The target is a YolD-like protein from Brevibacillus.

Target sequence: MARESSQEAEYPAAGSMAAFVERPVVAEDDFGEMCFRIYDSTQYSYPIHIKWFEKAAGVYGTVNGAWGLVREIDVEHYSVKLVNQDDSRWIRVKDIVSVTK

Starting nanobody, numbered sequentially along the chain: QVQLQESGGGLVQPGGSLRLSCAASGFTSSKYLMRWYRQAPGEEREFVAFIFTPFGITNYADSVKGRFTISRDNGKNTLYLQMNSLKPEDTAVYFCVATSGRGRHSWGQGTQVTVSS

Co-folded model of the target and the binder:
């Protein structure tokens, strides 16, 4: 199995398989930084780009991304609500692979 | 101005325990990402643990999980690292680190921990 970046999959289009990747590894220190960036965005009301892993089969899934504002943080279920003009979704913090602004 | 002062380091036998403290001033540490790093001679600095109070989370490097516990004094500006079952490979200078708004990192001067028989 070839390891693919999150932007694309290079498996044959003829097979119609979406580009599936293994869950990206997030270093422990980077996890803390991501949580801080989410919190900081809520305090100063600026948009951030969140990429997160969505499991599909076994260890494979897709990495999705969206810009938005974090409107809610559910610390009991460790989830954040990302909102933009097109969508509103809950993302589990454990599935987040990057946070940028 | 942000200031961090570590204390509690020292010489301890393998299997022993130490509790490090980090007194914070110039900011409210419960709103910040607070971390411990360590650096052994000739090595790069290594992440040890973090606590991020707004999300109620902590995390640890694999090498210290189950032996070290990061905590804060309730309502105080003091960060702790309880280190149990110490090993010679834990010998290092330990640094307290705060990450403030816009990603600024403030470092303490460090406290030496030496684990030796």
């Amino acid at each position: 199995m070839a390891r693919e970046s999150s932007q694309e999959a290079e498996y044959p289009a003829a097979g119609s398989m979406a580009a599936f990747v293994e869950r990206p590894v997030v270093a422990e220190d980077d996890f803390g930084e991501m949580c801080f960036r989410i919190y900081d965005s809520t305090q100063y009301s600026y948009p951030i780009h969140i990429k997160w892993f969505e499991k599909a089969a076994g260890v494979y899934g897709t990495v999705n991304g969206a810009w938005g504002l974090v409107r809610e943080i559910d610390v009991e279920h460790y989830s954040v609500k990302l909102v933009n003009q097109d969508d509103s979704r809950w993302i589990r913090v454990k599935d987040i692979v990057s946070v940028t602004k | 101005q942000v200031q961090l002062q570590e204390s509690g380091g020292g010489l301890v036998q393998p299997g022993g325990s130490l509790r490090l403290s980090c007194a914070a001033s110039g900011f409210t540490s419960s709103k910040y990402l607070m971390r411990w790093y360590r650096q052994a001679p000739g090595e790069e600095r290594e992440f040890v643990a973090f606590i991020f109070t707004p999300f109620g989370i902590t995390n640890y490097a694999d090498s210290v999980k189950g032996r070290f516990t990061i905590s804060r004094d309730n309502g105080k500006n003091t960060l702790y690292l309880q280190m149990n079952s110490l090993k010679p490979e834990d010998t290092a200078v330990y640094f307290c680190v705060a990450t403030s708004g816009r990603g600024r990192h403030s470092w303490g001067q460090g406290t030496q921990v030496t684990v030796s028989s």

All structures and outcomes here are computed rather than measured, so real binding may differ.

Does R102H/G103M improve binding to the target? Yes, it is predicted to, and both edits carry forward. In the binder's CDR3, R102 sits near the target's like-charged K101, whereas histidine only brushes target D40. G103 hardly reaches the target, but methionine lies against its helical F36 and R37. Less repulsion and better packing may both contribute.

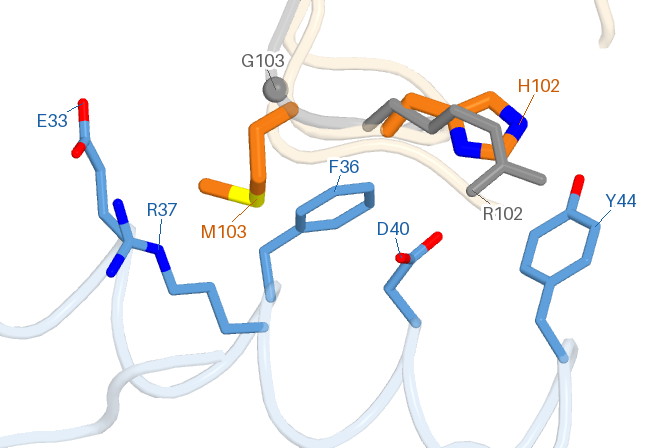
R102H/G103M near target F36, R37 and D40, with old side chains in gray, new ones in orange and target residues in blue. In every panel, a dashed line is a polar contact in that particular model; the description keeps to bonds found in a majority of the models.

Does P54F weaken or strengthen binding? It greatly strengthens predicted binding and is kept. Proline at this CDR2 position touches target Y39, while phenylalanine also reaches I73, plausibly covering more hydrophobic surface. Binder H102 now makes a backbone hydrogen bond to target D40 and rests against Y44.

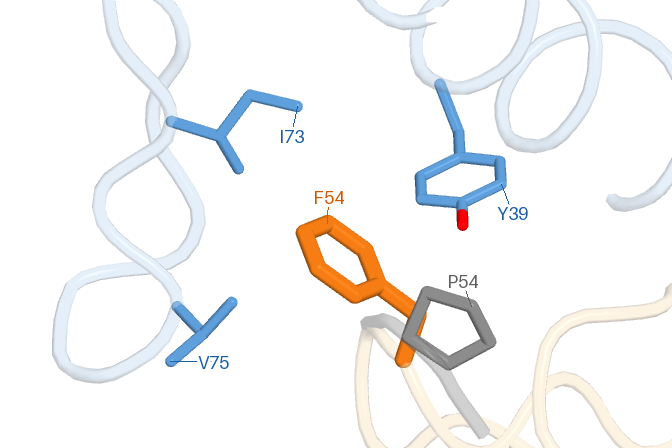
P54F beside target Y39, I73 and V75.

Which binds more strongly, R35K/F55M or the best design so far? The mutant is predicted to, and it takes over. In CDR1, lysine preserves arginine's salt bridges to target D29 and E33. In CDR2, methionine keeps phenylalanine's contact with target C35 but not I73. Binder T99 and H105 gain hydrogen bonds to target E33, perhaps because the smaller lysine leaves room, though the edits are not tested separately.

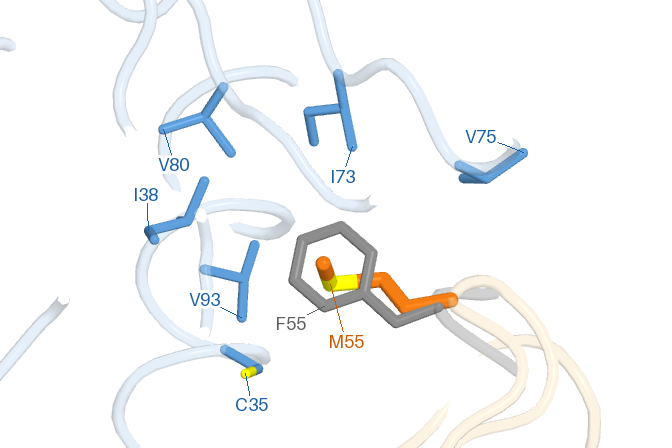
F55M with target C35, I38 and I73.

With F50N/F52E, is binding tightened or loosened? Loosened considerably, by the look of the prediction, so the pair is dropped. These CDR2 phenylalanines cover the target helix, one at F31 and G32, the other at C35, F36 and Y39. Asparagine only grazes the surface, and glutamate retains just C35. Polar side chains probably suit this greasy stretch poorly.

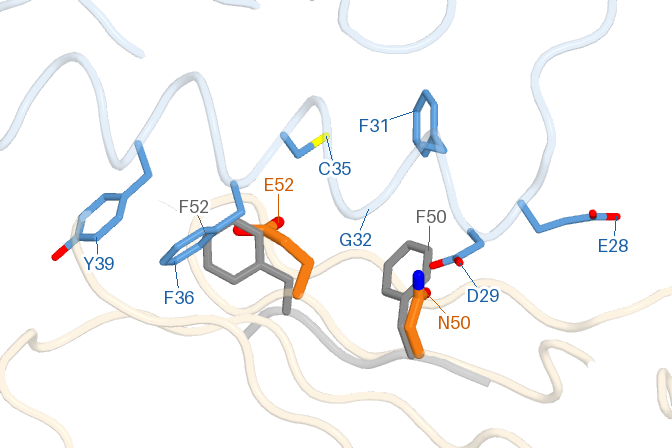
F50N/F52E along target F31, G32, C35, F36 and Y39.

Would you expect G101P/H105E to loosen the binder's hold? Yes, the modelled hold loosens, and neither edit stays. Proline meets target Y44, which glycine only skims. However, binder H105's hydrogen bond to target E33 gives way to an acid facing an acid, a likely source of repulsion. Binder K35 also loses its salt bridge to target D29.

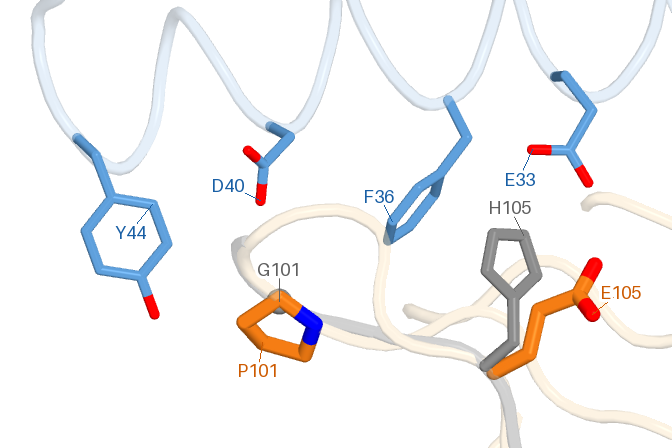
G101P/H105E near target E33, F36, D40 and Y44.

How would F54K/H102Y change engagement with the target? It weakens predicted engagement and is set aside. Lysine keeps target Y39 but gives up the ring's contacts with I73 and V75. Tyrosine trades histidine's hold on target D40 and Y44 for R37, T100 and K101, while binder M103 comes off the helix. The new contacts apparently do not make up for the old.

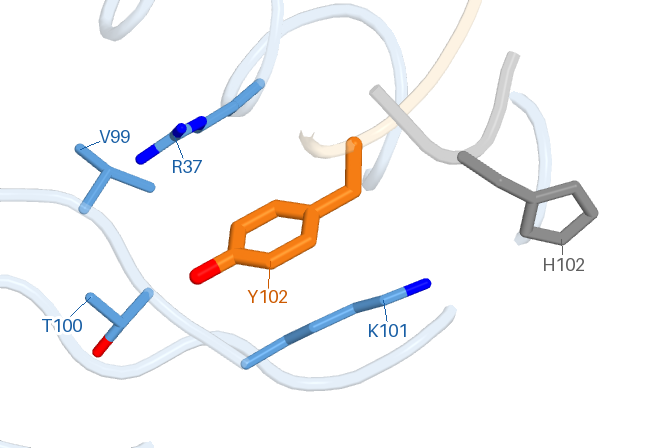
H102Y near target R37, T100 and K101, with the old binder laid onto the new pose.

Does Y32D/F52W/F54Q improve binding? Yes, according to the prediction, and this becomes the best design so far. The edited positions do not explain why: aspartate loses tyrosine's contact with target F36, tryptophan keeps only C35, and glutamine merely brushes V75. The gain may come from CDR1 settling differently. Binder S29 forms a backbone hydrogen bond to target Y39, and binder L33 moves from target G32 and E33 to C35 and Y39.

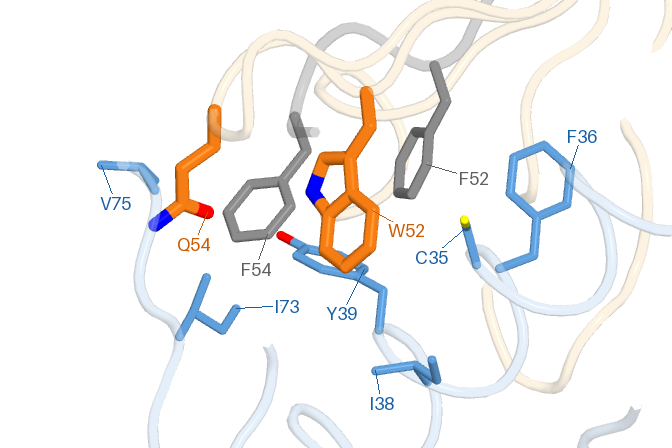
F52W/F54Q with target C35, F36, Y39, I73 and V75.

Does F50H/W52M/Q54L weaken or strengthen binding? It weakens predicted binding and is discarded. Methionine and leucine both reach target Y39, but the smaller, more polar histidine gives up F50's broad contact with target F31, G32, C35 and F36. The pose shifts, and binder S29 and L33 lose target Y39, which may outweigh the gains.

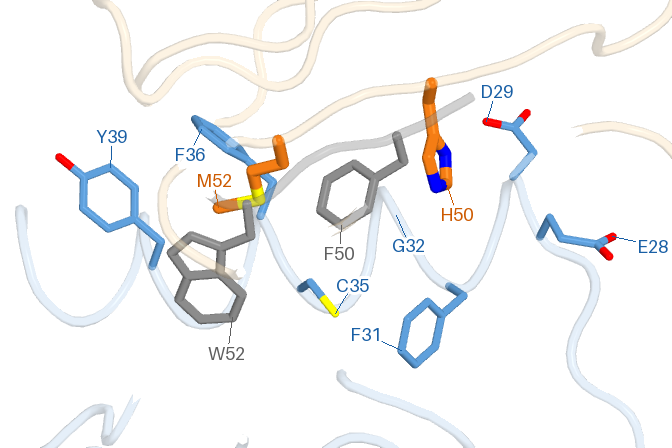
F50H/W52M along target F31, G32, C35, F36 and Y39.

Which binds more strongly, L33I/F50N or the best design so far? The existing design is predicted to, by a wide margin, and it stays. Binder L33 and F50 together cover the target helix from F31 to Y39. The mutant cannot be placed reliably, so its contacts are unknown, but replacing the ring with a small amide is a plausible cause.

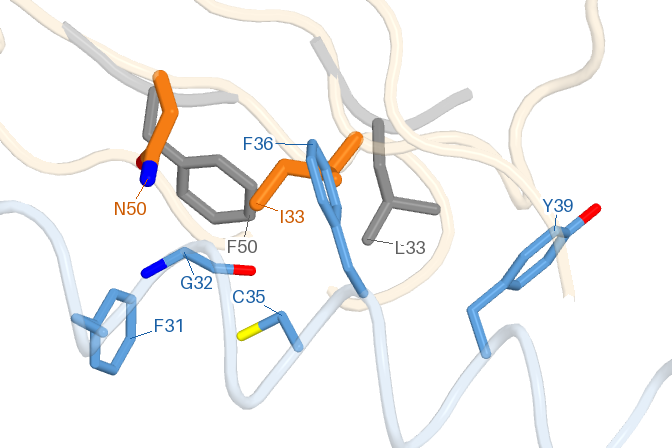
L33I/F50N near target F31, C35, F36 and Y39, with the mutant laid onto the earlier design's pose.

With K35R/W52F, is binding tightened or loosened? Much loosened in the model, so neither reversion is kept. Arginine pairs with target E33 but loses lysine's salt bridge and backbone hydrogen bond to D29. Phenylalanine regains target F36 and Y39, while binder S29 and L33 let go of Y39. Both residues served in earlier designs, so their fit seems to depend on their neighbours.

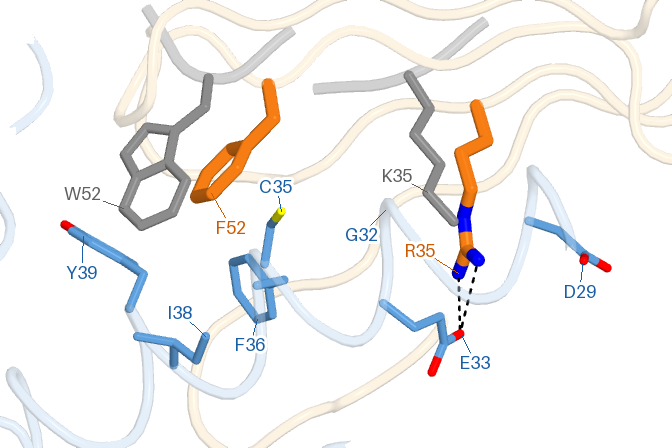
K35R/W52F with target D29, E33, C35, F36 and Y39.

Would you expect S29L/K35R/H105E to loosen the hold? Yes, the computed hold loosens sharply, and the edits are dropped. The original residues engage target Y39, D29 and E33, but no dependable pose emerges for their replacements. Glutamate could again be repelled by target E33, though blame cannot be assigned.

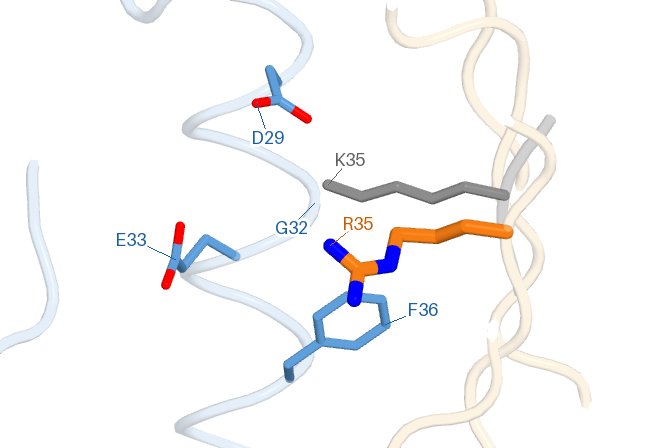
K35R beside target D29, G32, E33 and F36.

How would S29L/M103G change engagement? It weakens modelled engagement and is not retained. Leucine finds no lasting contact where serine meets target Y39. Glycine makes a backbone hydrogen bond to target D40, but has no side chain to replace methionine against F36 and R37. Both losses of packing probably matter.

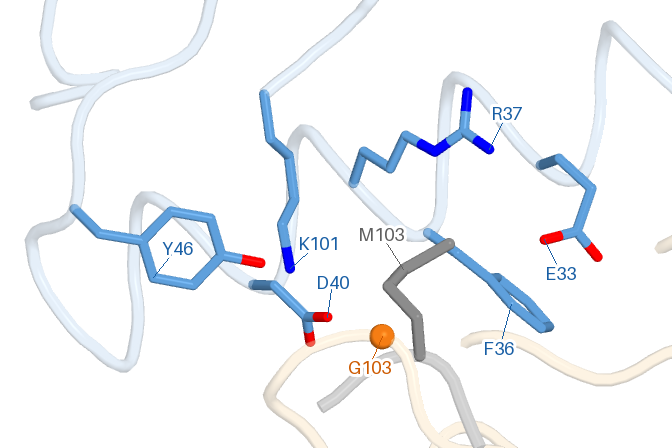
M103G near target F36, R37 and D40.

Does F50Y improve binding? No, predicted binding is far worse, so phenylalanine stays. Tyrosine keeps target G32 but loses F31, C35 and F36. The pose shifts, and binder S29 and L33 part from target Y39. Only a hydroxyl has been added, which suggests a snug, nonpolar site that accommodates polar groups poorly.

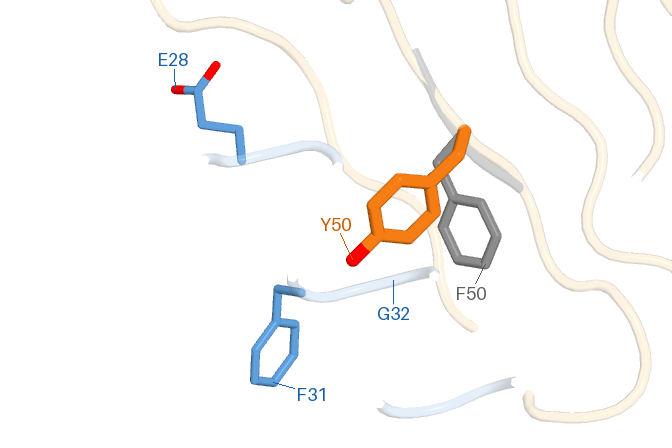
F50Y near target E28, F31 and G32, with the old binder laid onto the new pose.

Does G56R/H105G weaken or strengthen binding? It markedly weakens predicted binding and is left behind. In CDR2, glycine skims target Y78 and arginine only skims V75, while neighbouring binder I57 loses target Y78. Removing the histidine forfeits its hydrogen bond to target E33 and its contact with F36. The added bulk seems to offer little in return.

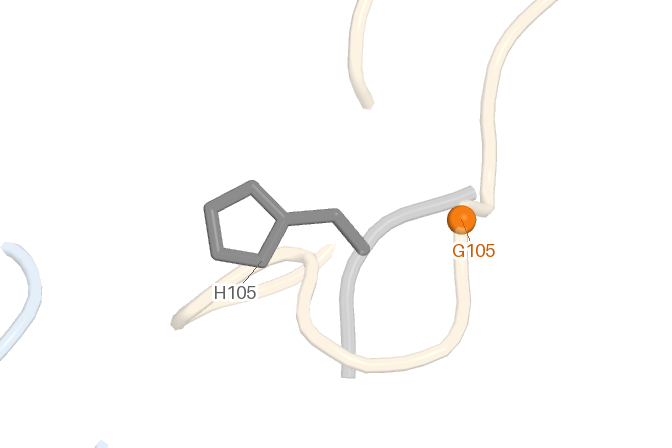
H105G with the old binder laid onto the new pose and no target residue close enough to be drawn.

Which binds more strongly, W52F/M103R or the best design so far? The existing design remains far ahead in the prediction. Phenylalanine again reaches target F36 and Y39, as the pose shifts and binder S29 and L33 lose Y39. Arginine makes no stable contact where methionine lies across target F36, R37 and D40, possibly because R37 shares its charge.

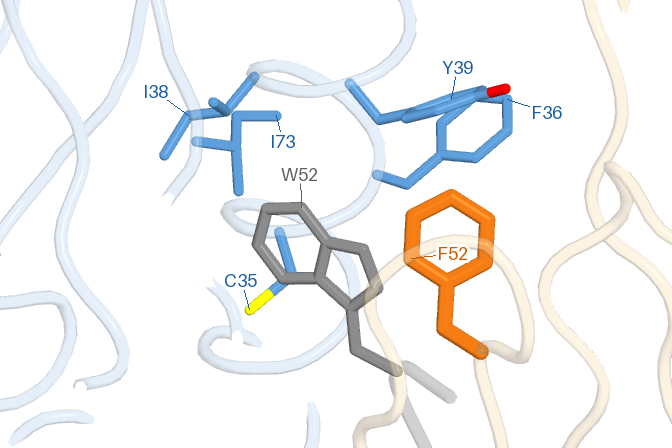
W52F with target C35, F36, I38 and Y39.

With S30T/L33I, is binding tightened or loosened? Loosened, the model suggests, so both edits are dropped. Threonine grazes target Y39 just as serine does, and isoleucine keeps leucine's contacts with C35, F36 and Y39. These similar contacts leave the decline unexplained, although binder K35 and N59 lose hydrogen bonds to the backbone of target D29 and E28.

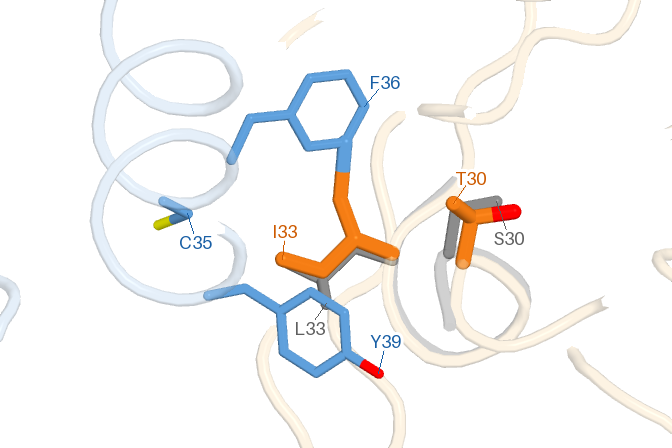
S30T/L33I beside target C35, F36 and Y39.

Would you expect K35Q/H102M to loosen the hold? Yes, the predicted hold is far looser, and the pair is rejected. The mutant's position on the target is too uncertain to read contacts from. Neutral glutamine cannot reproduce lysine's salt bridges to target D29 and E33, though replacing the histidine beside target D40 and Y44 may also contribute.

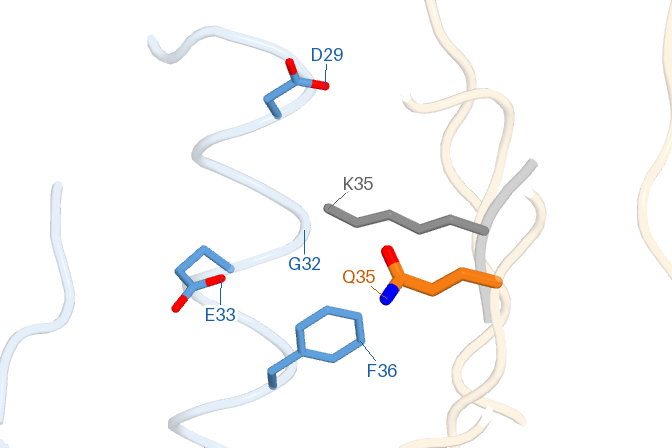
K35Q with target D29, G32, E33 and F36.

How would K35R/W52F/H102G change engagement? It greatly weakens computed engagement and is not adopted. Arginine keeps both salt bridges this time, so charge alone seems insufficient. Glycine preserves the backbone hydrogen bond to target D40 but loses histidine's contact with Y44. Phenylalanine once more takes up target Y39 as binder S29 and L33 release it.

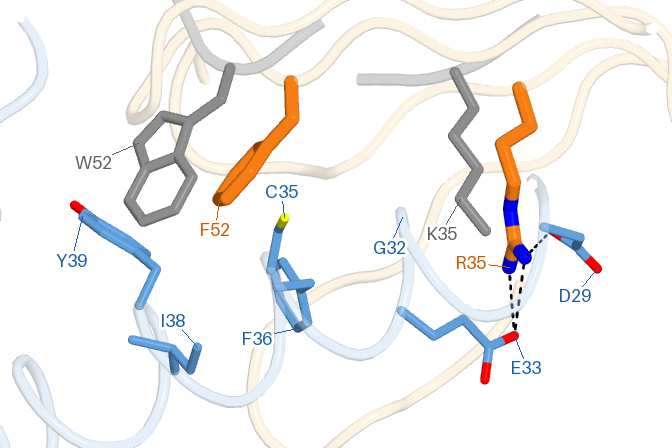
K35R/W52F beside target D29, E33, C35, F36 and Y39.

The best design overall carries Y32D/R35K/F52W/P54Q/F55M/R102H/G103M. It is predicted to bind far better than the starting nanobody, with a confidently modelled interface.

Final sequence: QVQLQESGGGLVQPGGSLRLSCAASGFTSSKDLMKWYRQAPGEEREFVAFIWTQMGITNYADSVKGRFTISRDNGKNTLYLQMNSLKPEDTAVYFCVATSGHMRHSWGQGTQVTVSS

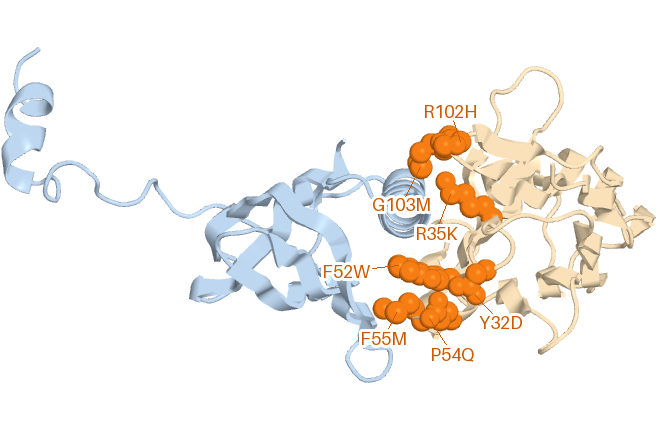
The whole final complex, with the target in pale blue, the binder in pale orange and side chains that differ from the start as orange spheres.

The predictions favor a binder that covers the target's helical face at F31, G32, C35, F36 and Y39 with nonpolar side chains. Binder F50 has the clearest support, with leucine at 33 and methionine at 103 alongside it. Tryptophan at 52 accompanies an arrangement in which binder S29 and L33 hold target Y39, though it is never tested alone. Binder M55 and I57 cover the neighbouring patch around target I73 and Y78. Position 54 depends on context: phenylalanine helps early, yet the best design has glutamine.

Toward the target's acidic residues, the predictions favor lysine at binder 35 for D29 and E33, histidine at 105 for E33, and histidine at 102 for D40 and nearby Y44. They argue against more polar residues at binder 50, even tyrosine. With less certainty, because the edits come in groups, they also disfavor an acid at 105, glycine or arginine at 103, and restoring arginine at 35 or phenylalanine at 52 in the final design.